The target is ribosome hibernation promoting factor from Gammaproteobacteria: MQIRINGQQNGQQLDVTESLKEYVSGKMAKLERHFEQINNVRIVLNVRKTNQTAEASLVLNGKEAYAKSQHDDMYAAIDLLVAKLDRQVIKHKEKLIKY

The starting binder is a nanobody: DVQLVESGGGLVQAGGSLRLSCAASGFTITDYVMYWGRQAPGKGREWVSGISIRLGLTAYASSVKGRFTISRDNAKNTLYLQMNNLKPEDTALYYCVKAKDRSDTNLHSIGPQDYWGQGTQVTVSS

Backbone model:
């Protein structure tokens, strides 16, 4: 799974620390337990004084999924984001399993 | 008391590398945005790089991006600046800087009341 993470503040680019890359990679790897063909993961982090924003897009077997979350703590915003993405991955998998 | 002690400066030829260190005391570097600033002879102070450990993000001045890397060792309460492919224009007194308040999240500029160390000299010869 390739993950691209971009950060920004007031329209200016921020770079991601190794610690944040490792955190995101670990969280996203758990989504592969539900669906192994997750591609083109792009995450954008937006820094403000309060209410940090994390948003992501990814490709599930050719279809795009998108989620956005907010929290005062950036790591918590990422946790909320991953939880939303996980629900979308599960819903996509359930659509592939028809009665 | 807040103390910031920079080291690792010196004389280096263009294209060379140096690693600056900043030993911090009186606070924990994980709690504040930290910066490197510099002042070239006859010029004003300039923001070089910022890091927020709490946010997991870093920023760099366009003149140093791709050549300089800000990092830290939390256990040693120490901030670093790895400087590669040094240019004569990088000659300056380099300062470790601590954001004044824990609530500050701006990585791209140093505030007027932020805390500056004493600096370490970097001289790049052509």
């Amino acid at each position: 799974m390739q993950i691209r993470i971009n950060g920004q503040q007031n329209g200016q680019q921020l770079d991601v620390t190794e610690s944040l890359k490792e955190y995101v990679s670990g969280k996203m790897a758990k989504l592969e337990r539900h669906f192994e063909q997750i591609n083109n993961v792009r995450i954008v982090l937006n820094v403000r004084k309060t209410n940090q924003t994390a948003e992501a897009s990814l490709v599930l077997n050719g279809k795009e999924a998108y989620a956005k979350s907010q929290h005062d703590d950036m790591y918590a915003a990422i946790d909320l984001l991953v939880a939303k993405l996980d629900r979308q991955v599960i819903k996509h998998k359930e659509k592939l399993i028809k009665y | 008391d807040v103390q910031l002690v920079e080291s690792g400066g010196g004389l280096v030829q263009a294209g060379g590398s140096l690693r600056l260190s900043c030993a911090a005391s009186g606070f924990t570097i994980t709690d504040y945005v930290m910066y490197w600033g510099r002042q070239a002879p006859g010029k004003g102070r300039e923001w070089v790089s910022g890091i927020s450990i709490r946010l997991g993000l870093t920023a760099y001045a366009s003149s140093v991006k791709g050549r300089f890397t800000i990092s830290r060792d939390n256990a040693k309460n120490t901030l670093y600046l790895q400087m590669n492919n040094l240019k004569p224009e990088d000659t300056a007194l380099y300062y470790c800087v601590k954001a004044k308040d824990r609530s500050d999240t701006n990585l791209h500029s140093i505030g007027p009341q932020d805390y500056w160390g004493q600096g370490t000299q970097v001289t790049v010869s052509s």

The site centres on two target loops, one running through Gln9, Leu14 and Thr17, the other through Val47 and Lys49. The nanobody's CDR2 pairs its backbone with target Asp15 and Thr17, while CDR3 reaches target Gln9 and Arg48. Numbering is sequential along each chain and follows no antibody scheme, and all substitutions are in the binder. Every structure and binding outcome here comes from computation, not measurement.

## Mutant 1

Ala59Val/Ser103Asn/Leu107Val ranks far below the starting design, which remains the working design. Leu107 originally rests against target Leu14, while Ala59 and Ser103 only graze the target. The mutant cannot be placed reliably. Both new valines branch next to the backbone and might distort their loops.

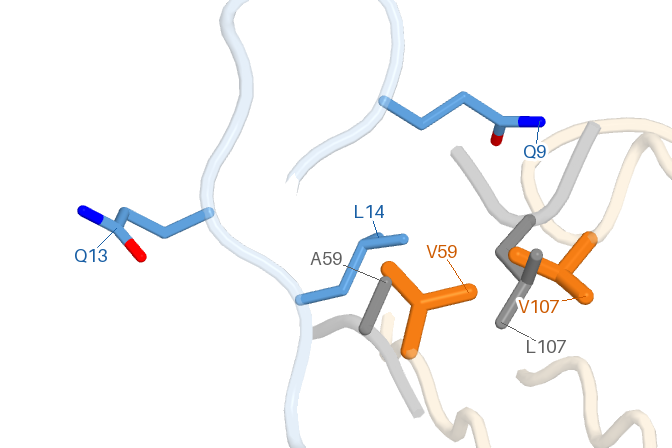
Leu107Val and Ala59Val, with old side chains in gray, new ones in orange, and target Gln9, Gln13 and Leu14 in blue. Dashes in these pictures mark polar contacts in a single prediction; the text counts only contacts that most of the models share.

## Mutant 2

Gly56Trp/Leu57His/Thr105Asp is predicted to bind far more weakly. In the working design, Gly56 hydrogen-bonds to target Thr17, Leu57 lies against target Leu14 and Val16, and Thr105 bonds to target Gln9 and Arg48. No dependable arrangement survives, and the added bulk, polarity or charge could each be responsible.

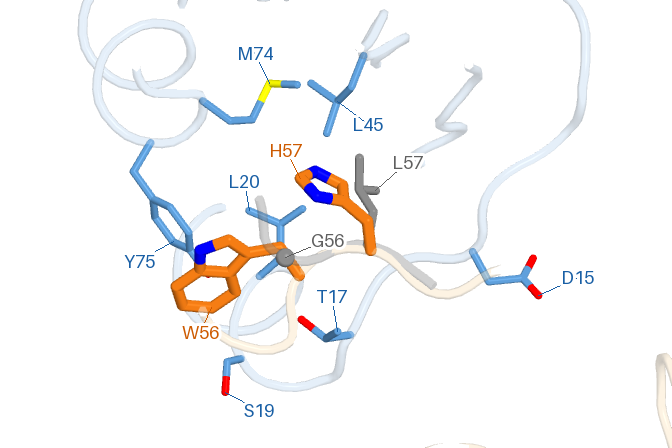
Leu57His and Gly56Trp, overlaid on the earlier pose, near target Asp15, Thr17, Leu20 and Met74.

## Mutant 3

Asp104Asn/His108Gln ranks far higher and becomes the working design. Like the histidine, Gln108 touches target Gln12 and Leu14 and hydrogen-bonds to Gln9, but it trades a bond to the target's Gln13 backbone for one to the Gln9 backbone. Its flexible amide may suit this loop better, although Asn104, which like the aspartate has no steady contact, may also contribute. Elsewhere, Leu55 gains target Met74, Leu107 loses target Leu14, and Lys65 loses its salt bridge to target Asp15.

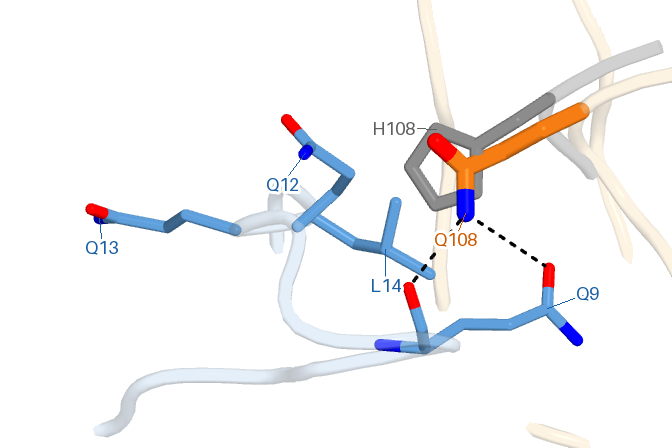
His108Gln beside target Gln9, Gln12, Gln13 and Leu14.

## Mutant 4

With Leu55Gln/Thr105Ser, predicted binding is far worse. Leu55 normally meets target Val47, Gln52 and Met74, and Thr105 links target Gln9 and Arg48. Both substitutions reduce nonpolar surface, but without a trustworthy model of the complex their effects cannot be separated.

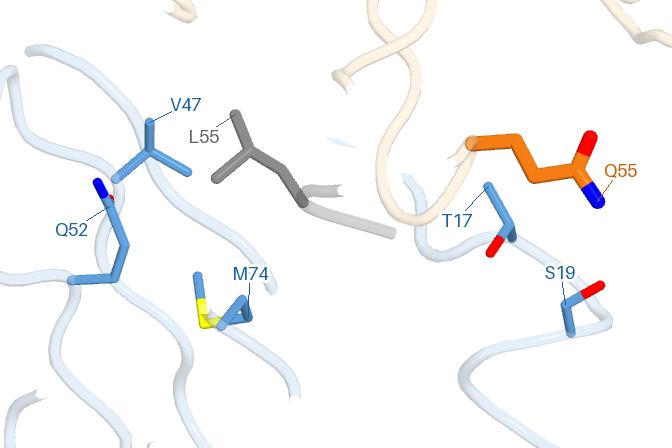
Leu55Gln, overlaid on the earlier pose, with target Val47, Gln52 and Met74.

## Mutant 5

Arg54Tyr/Leu55Ile/Ser103Arg ranks far lower. Arg54 and Ser103 have only marginal contacts to lose, yet the mutant finds no convincing position. Isoleucine may fit less well against target Val47 and Met74, or Arg103 may be repelled by target Lys49.

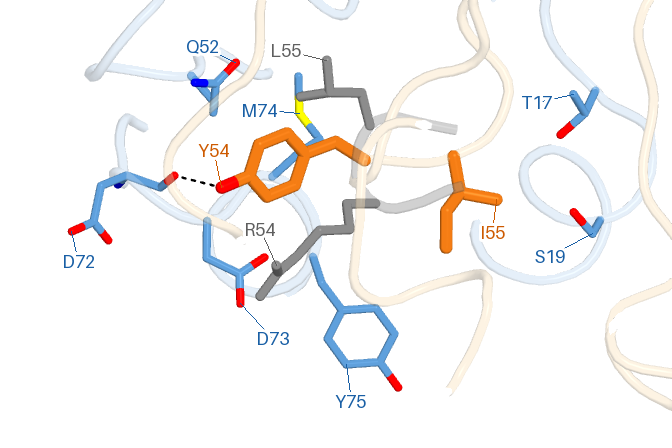
Leu55Ile and Arg54Tyr near target Gln52, Asp73, Met74 and Tyr75.

## Mutant 6

Arg54Ser/Gln108Gly is predicted to bind much more weakly, and its placement is uncertain. Glycine removes the side chain that bonds to target Gln9 and covers Gln12 and Leu14, and it may loosen CDR3. Losing Arg54 near target Asp73 could add to the cost.

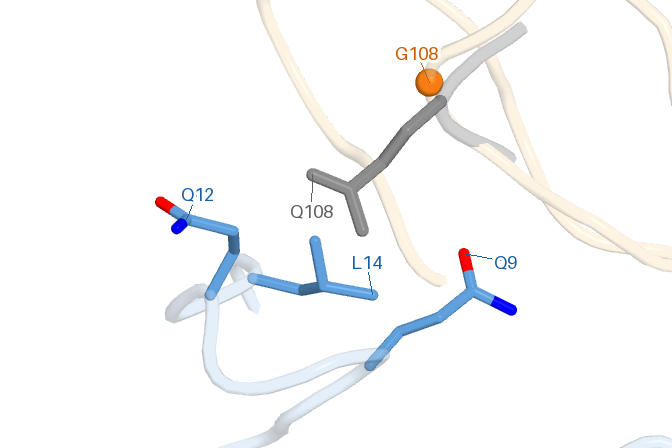
Gln108Gly, overlaid on the earlier pose, with target Gln9, Gln12 and Leu14.

## Mutant 7

Ile53Ala/Gly56Tyr/Thr58Ser ranks far below the working design. Ile53 only brushes target Tyr75, whereas Gly56 and Thr58 pair with the backbone of target Thr17 and Asp15. A tyrosine ring might crowd that pairing, but there is no reliable structure to confirm it.

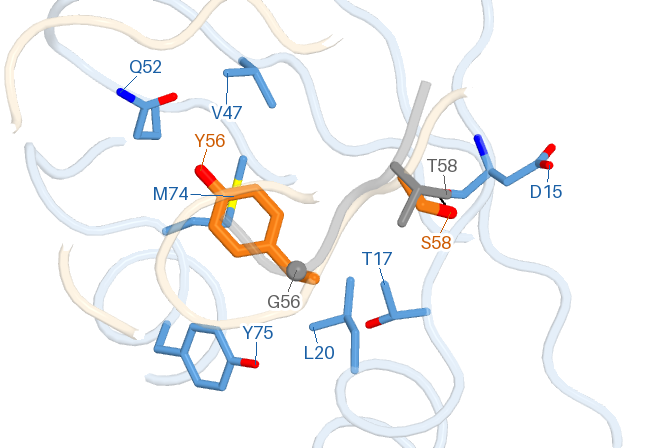
Gly56Tyr and Thr58Ser near target Asp15, Thr17, Leu20 and Met74.

## Mutant 8

For Leu55Gln/Thr105Val/Leu107Gln, the prediction is far weaker binding. Valine lacks the hydroxyl with which Thr105 bonds to the target's Arg48 backbone, and the leucines near target Val47 and Gln9 both become polar. The mutant has no well-defined pose, and no single substitution can be blamed.

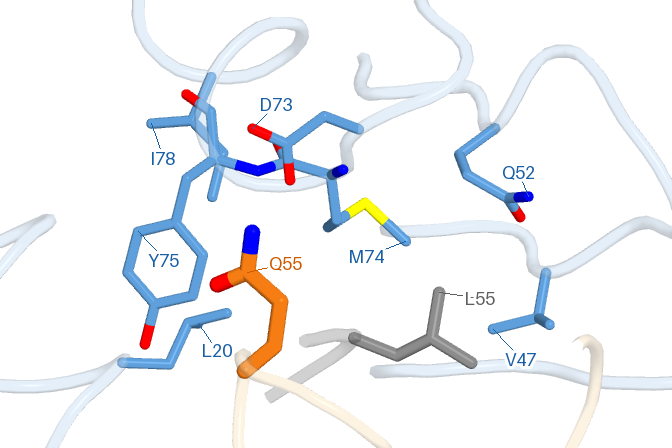
Leu55Gln, overlaid on the earlier pose, among target Leu20, Val47, Gln52 and Met74.

## Mutant 9

Thr58Asn/Gln108Ser ranks far lower. Asn58 preserves the backbone bond to target Asp15, but Ser108 scarcely reaches target Gln9, Gln12 and Leu14, and Leu55 loses target Met74. Serine is probably too short to do the glutamine's job, though its effect is not isolated.

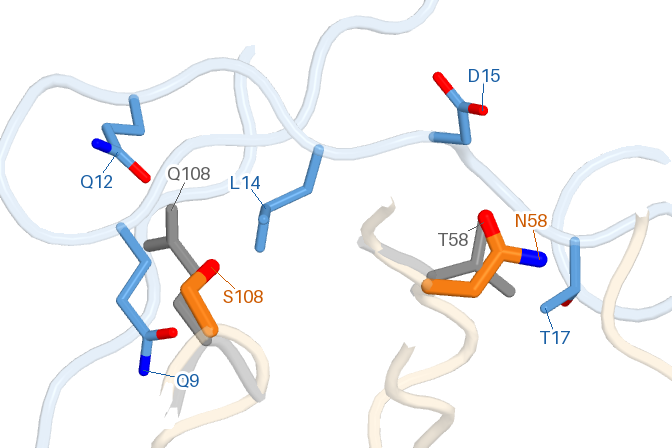
Gln108Ser and Thr58Asn with target Gln9, Gln12, Leu14 and Asp15.

## Mutant 10

Ile53Leu/Leu55Phe/Leu57Gly is predicted to bind far worse. Glycine strips away the side chain lying against target Leu14 and Val16, while phenylalanine adds bulk near target Val47 and Met74. Either could explain why no credible complex forms, and Leu53 may play a part.

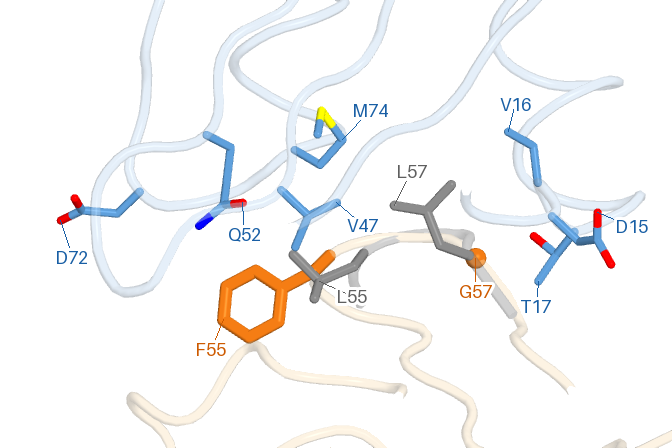
Leu55Phe and Leu57Gly near target Val16, Val47, Gln52 and Met74.

## Mutant 11

Leu55Gln/Gly56Val/Thr58Glu ranks higher and is carried forward. Val56 keeps the backbone pairing with target Thr17 and nestles against target Leu20, Val47 and Met74. It appears to inherit the hydrophobic role of Leu55, which may be why Gln55 is now tolerated, its backbone bonding to target Thr17 and Tyr75. Glu58 stays paired with target Asp15 and lies along it and Thr17, despite the like charge of the aspartate.

Arg54 also gains a salt bridge to target Asp73 and contact with Tyr75, while Thr105 and Gln108 lose their bonds to target Arg48 and Gln9, respectively. The improvement belongs to the combination.

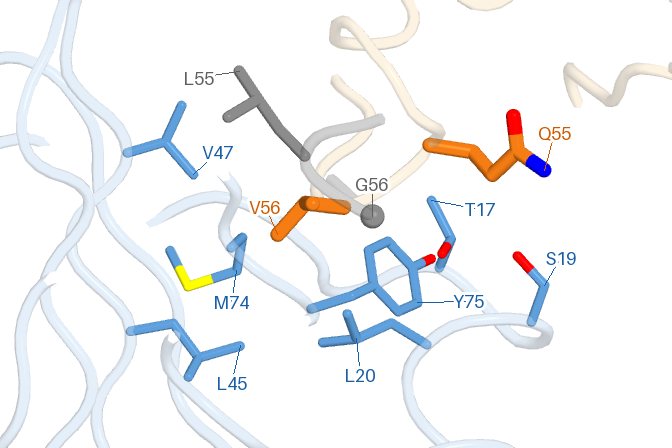
Gly56Val and Leu55Gln among target Thr17, Leu20, Val47, Met74 and Tyr75.

## Mutant 12

Predicted binding is far weaker with Ile51Ala/Ala59Pro. Ala51 loses the isoleucine's contact with target Thr17, and Pro59 has no steady partner. Backbone bonds from Arg54 to target Tyr75 and from Gln55 to target Thr17 also disappear, suggesting that CDR2 shifts. A new salt bridge from Asp101 to target Lys49 does not compensate.

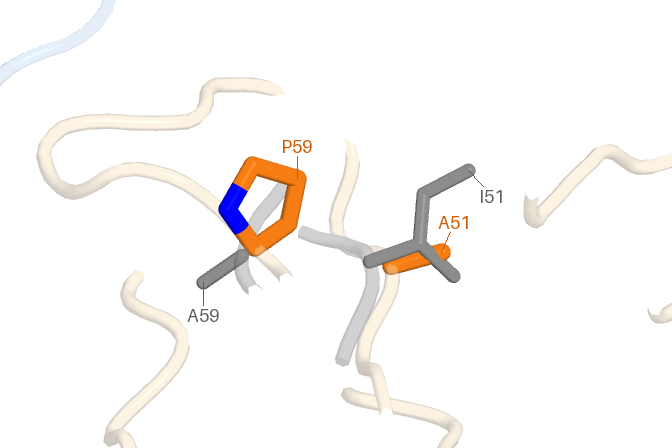
Ala59Pro and Ile51Ala, with the old binder overlaid on the new pose and no target residue close enough to draw.

## Mutant 13

Arg54Lys/Ser103Glu ranks lower. Lys54 still holds target Tyr75 but loses the salt bridge to Asp73, while Glu103 forms one with target Lys49. The exchange suggests that arginine's longer reach is worth more than the new charge pair, though the glutamate may carry its own cost.

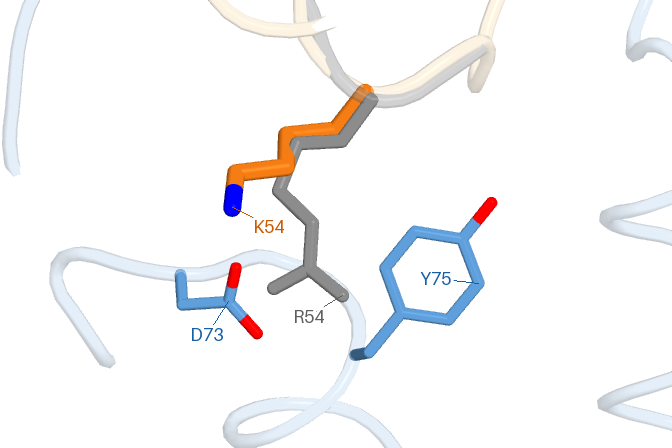
Arg54Lys beside target Asp73 and Tyr75.

## Mutant 14

Leu57Val/Ser103Arg is predicted to bind more weakly. Leu57 by now spans target Gly7, Gln8, Leu14, Val16 and Val47. The shorter valine picks up target Asp15 but lets go of Gly7, Gln8 and Val16, a likely source of the loss. Arg103, like the serine, only skims target Lys49.

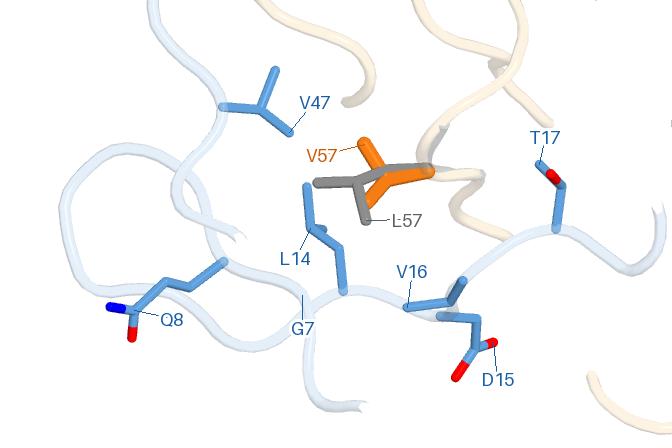
Leu57Val with target Gly7, Gln8, Leu14, Val16 and Val47.

## Mutant 15

Thr105Ser is predicted to bind more tightly and joins the working design. Serine keeps the backbone bond to target Gln9 and gives up contact with target Lys49. Meanwhile, Ser103 settles against that lysine, Asn104 against target Val47 and Arg54 against target Asp73. Removing the methyl group may let the neighbouring CDR3 residues sit closer.

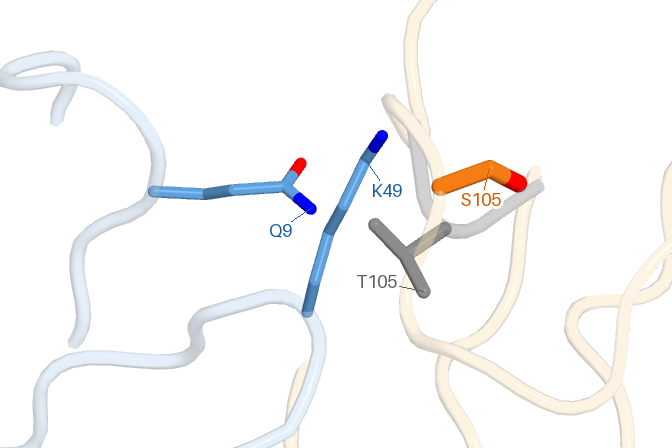
Thr105Ser with target Gln9 and Lys49.

## Mutant 16

Leu57Tyr ranks far lower and leaves the binder without a reliable placement. The space that leucine fills among target Gly7, Gln8, Leu14, Val16 and Val47 probably cannot accept a large, rigid ring with a polar tip.

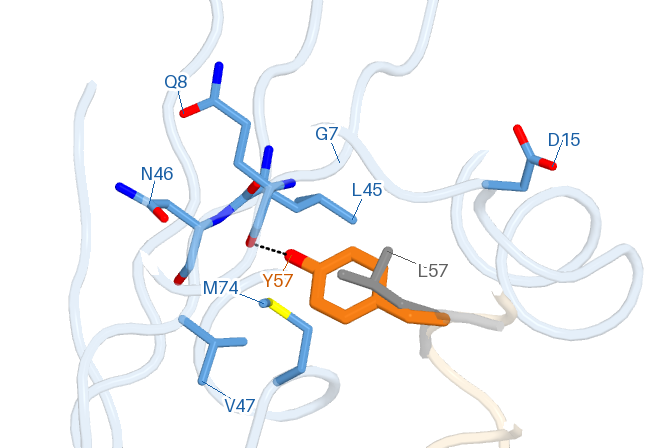
Leu57Tyr near target Gly7, Gln8, Leu45 and Val47.

## Mutant 17

Gln55Leu/Glu58Thr/Asn104Ser is predicted to bind far worse. Asn104 touches target Val47 and Lys49 and hydrogen-bonds to target Gln9, Arg48 and Lys49, whereas serine retains only the Arg48 bond. Both reversions keep their backbone bonds, but Thr58 loses the glutamate's packing along target Asp15 and Thr17. Losses in both loops may therefore contribute.

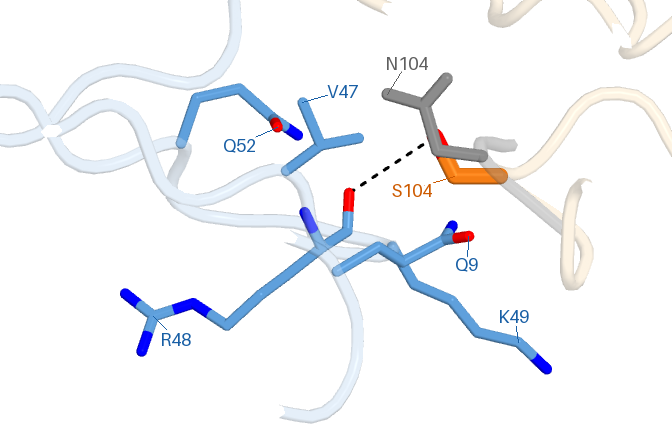
Asn104Ser with target Gln9, Val47, Arg48 and Lys49.

## Mutant 18

Val56Ser ranks far below the working design and yields no dependable complex. It replaces the hydrocarbon touching target Leu20, Val47 and Met74 with a small polar group. As a lone substitution, it supports the inference that hydrophobic contact here now anchors CDR2.

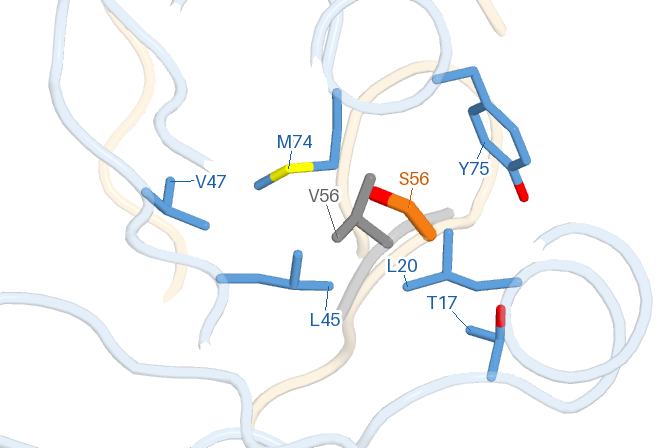
Val56Ser among target Thr17, Leu20, Val47 and Met74.

## The final design and what the target wants

The best design is mutant 15, which carries Leu55Gln/Gly56Val/Thr58Glu/Asp104Asn/Thr105Ser/His108Gln and ranks far above the start: DVQLVESGGGLVQAGGSLRLSCAASGFTITDYVMYWGRQAPGKGREWVSGISIRQVLEAYASSVKGRFTISRDNAKNTLYLQMNNLKPEDTALYYCVKAKDRSNSNLQSIGPQDYWGQGTQVTVSS

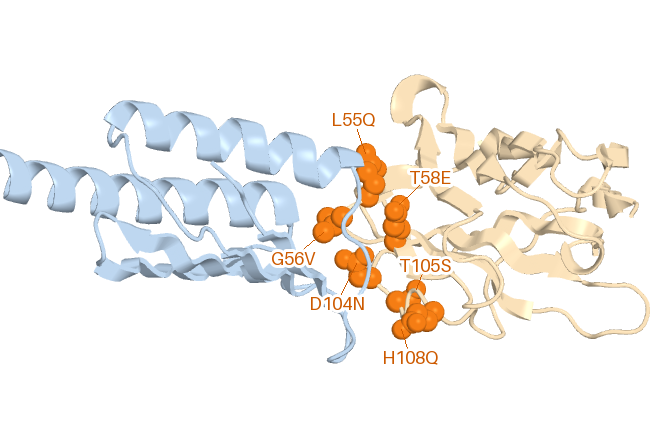
The final complex, with the target in pale blue, the binder in pale orange and side chains that differ from the start as orange spheres.

The predictions favor a CDR2 whose backbone pairs with target Asp15 and Thr17 while presenting moderately sized aliphatic side chains. Val56 sits against target Leu20, Val47 and Met74, and Leu57 reaches from target Gly7 and Gln8 to Leu14, Val16 and Val47. Single substitutions support both choices. Arg54, which engages target Asp73 and Tyr75, also appears preferred, though the evidence for it, Gln55 and Glu58 comes only from combined changes.

In CDR3, the predictions favor a small serine at 105 and, less directly, neutral amides at 104 and 108. Asn104 links target Gln9 to the Val47–Lys49 loop, and Gln108 reaches target Gln12 and Leu14.

They argue most clearly against serine at binder position 56 and tyrosine at 57. Mutants with aromatics at 56, shorter side chains at 57, 104 or 108, or Ile51Ala/Ala59Pro also rank lower, and a salt bridge to target Lys49 does not rescue designs that give up CDR2 contacts. Context matters as well: Leu55Gln and Thr105Ser rank far lower as a pair in an earlier background, yet both belong to the best design alongside Val56 and Glu58.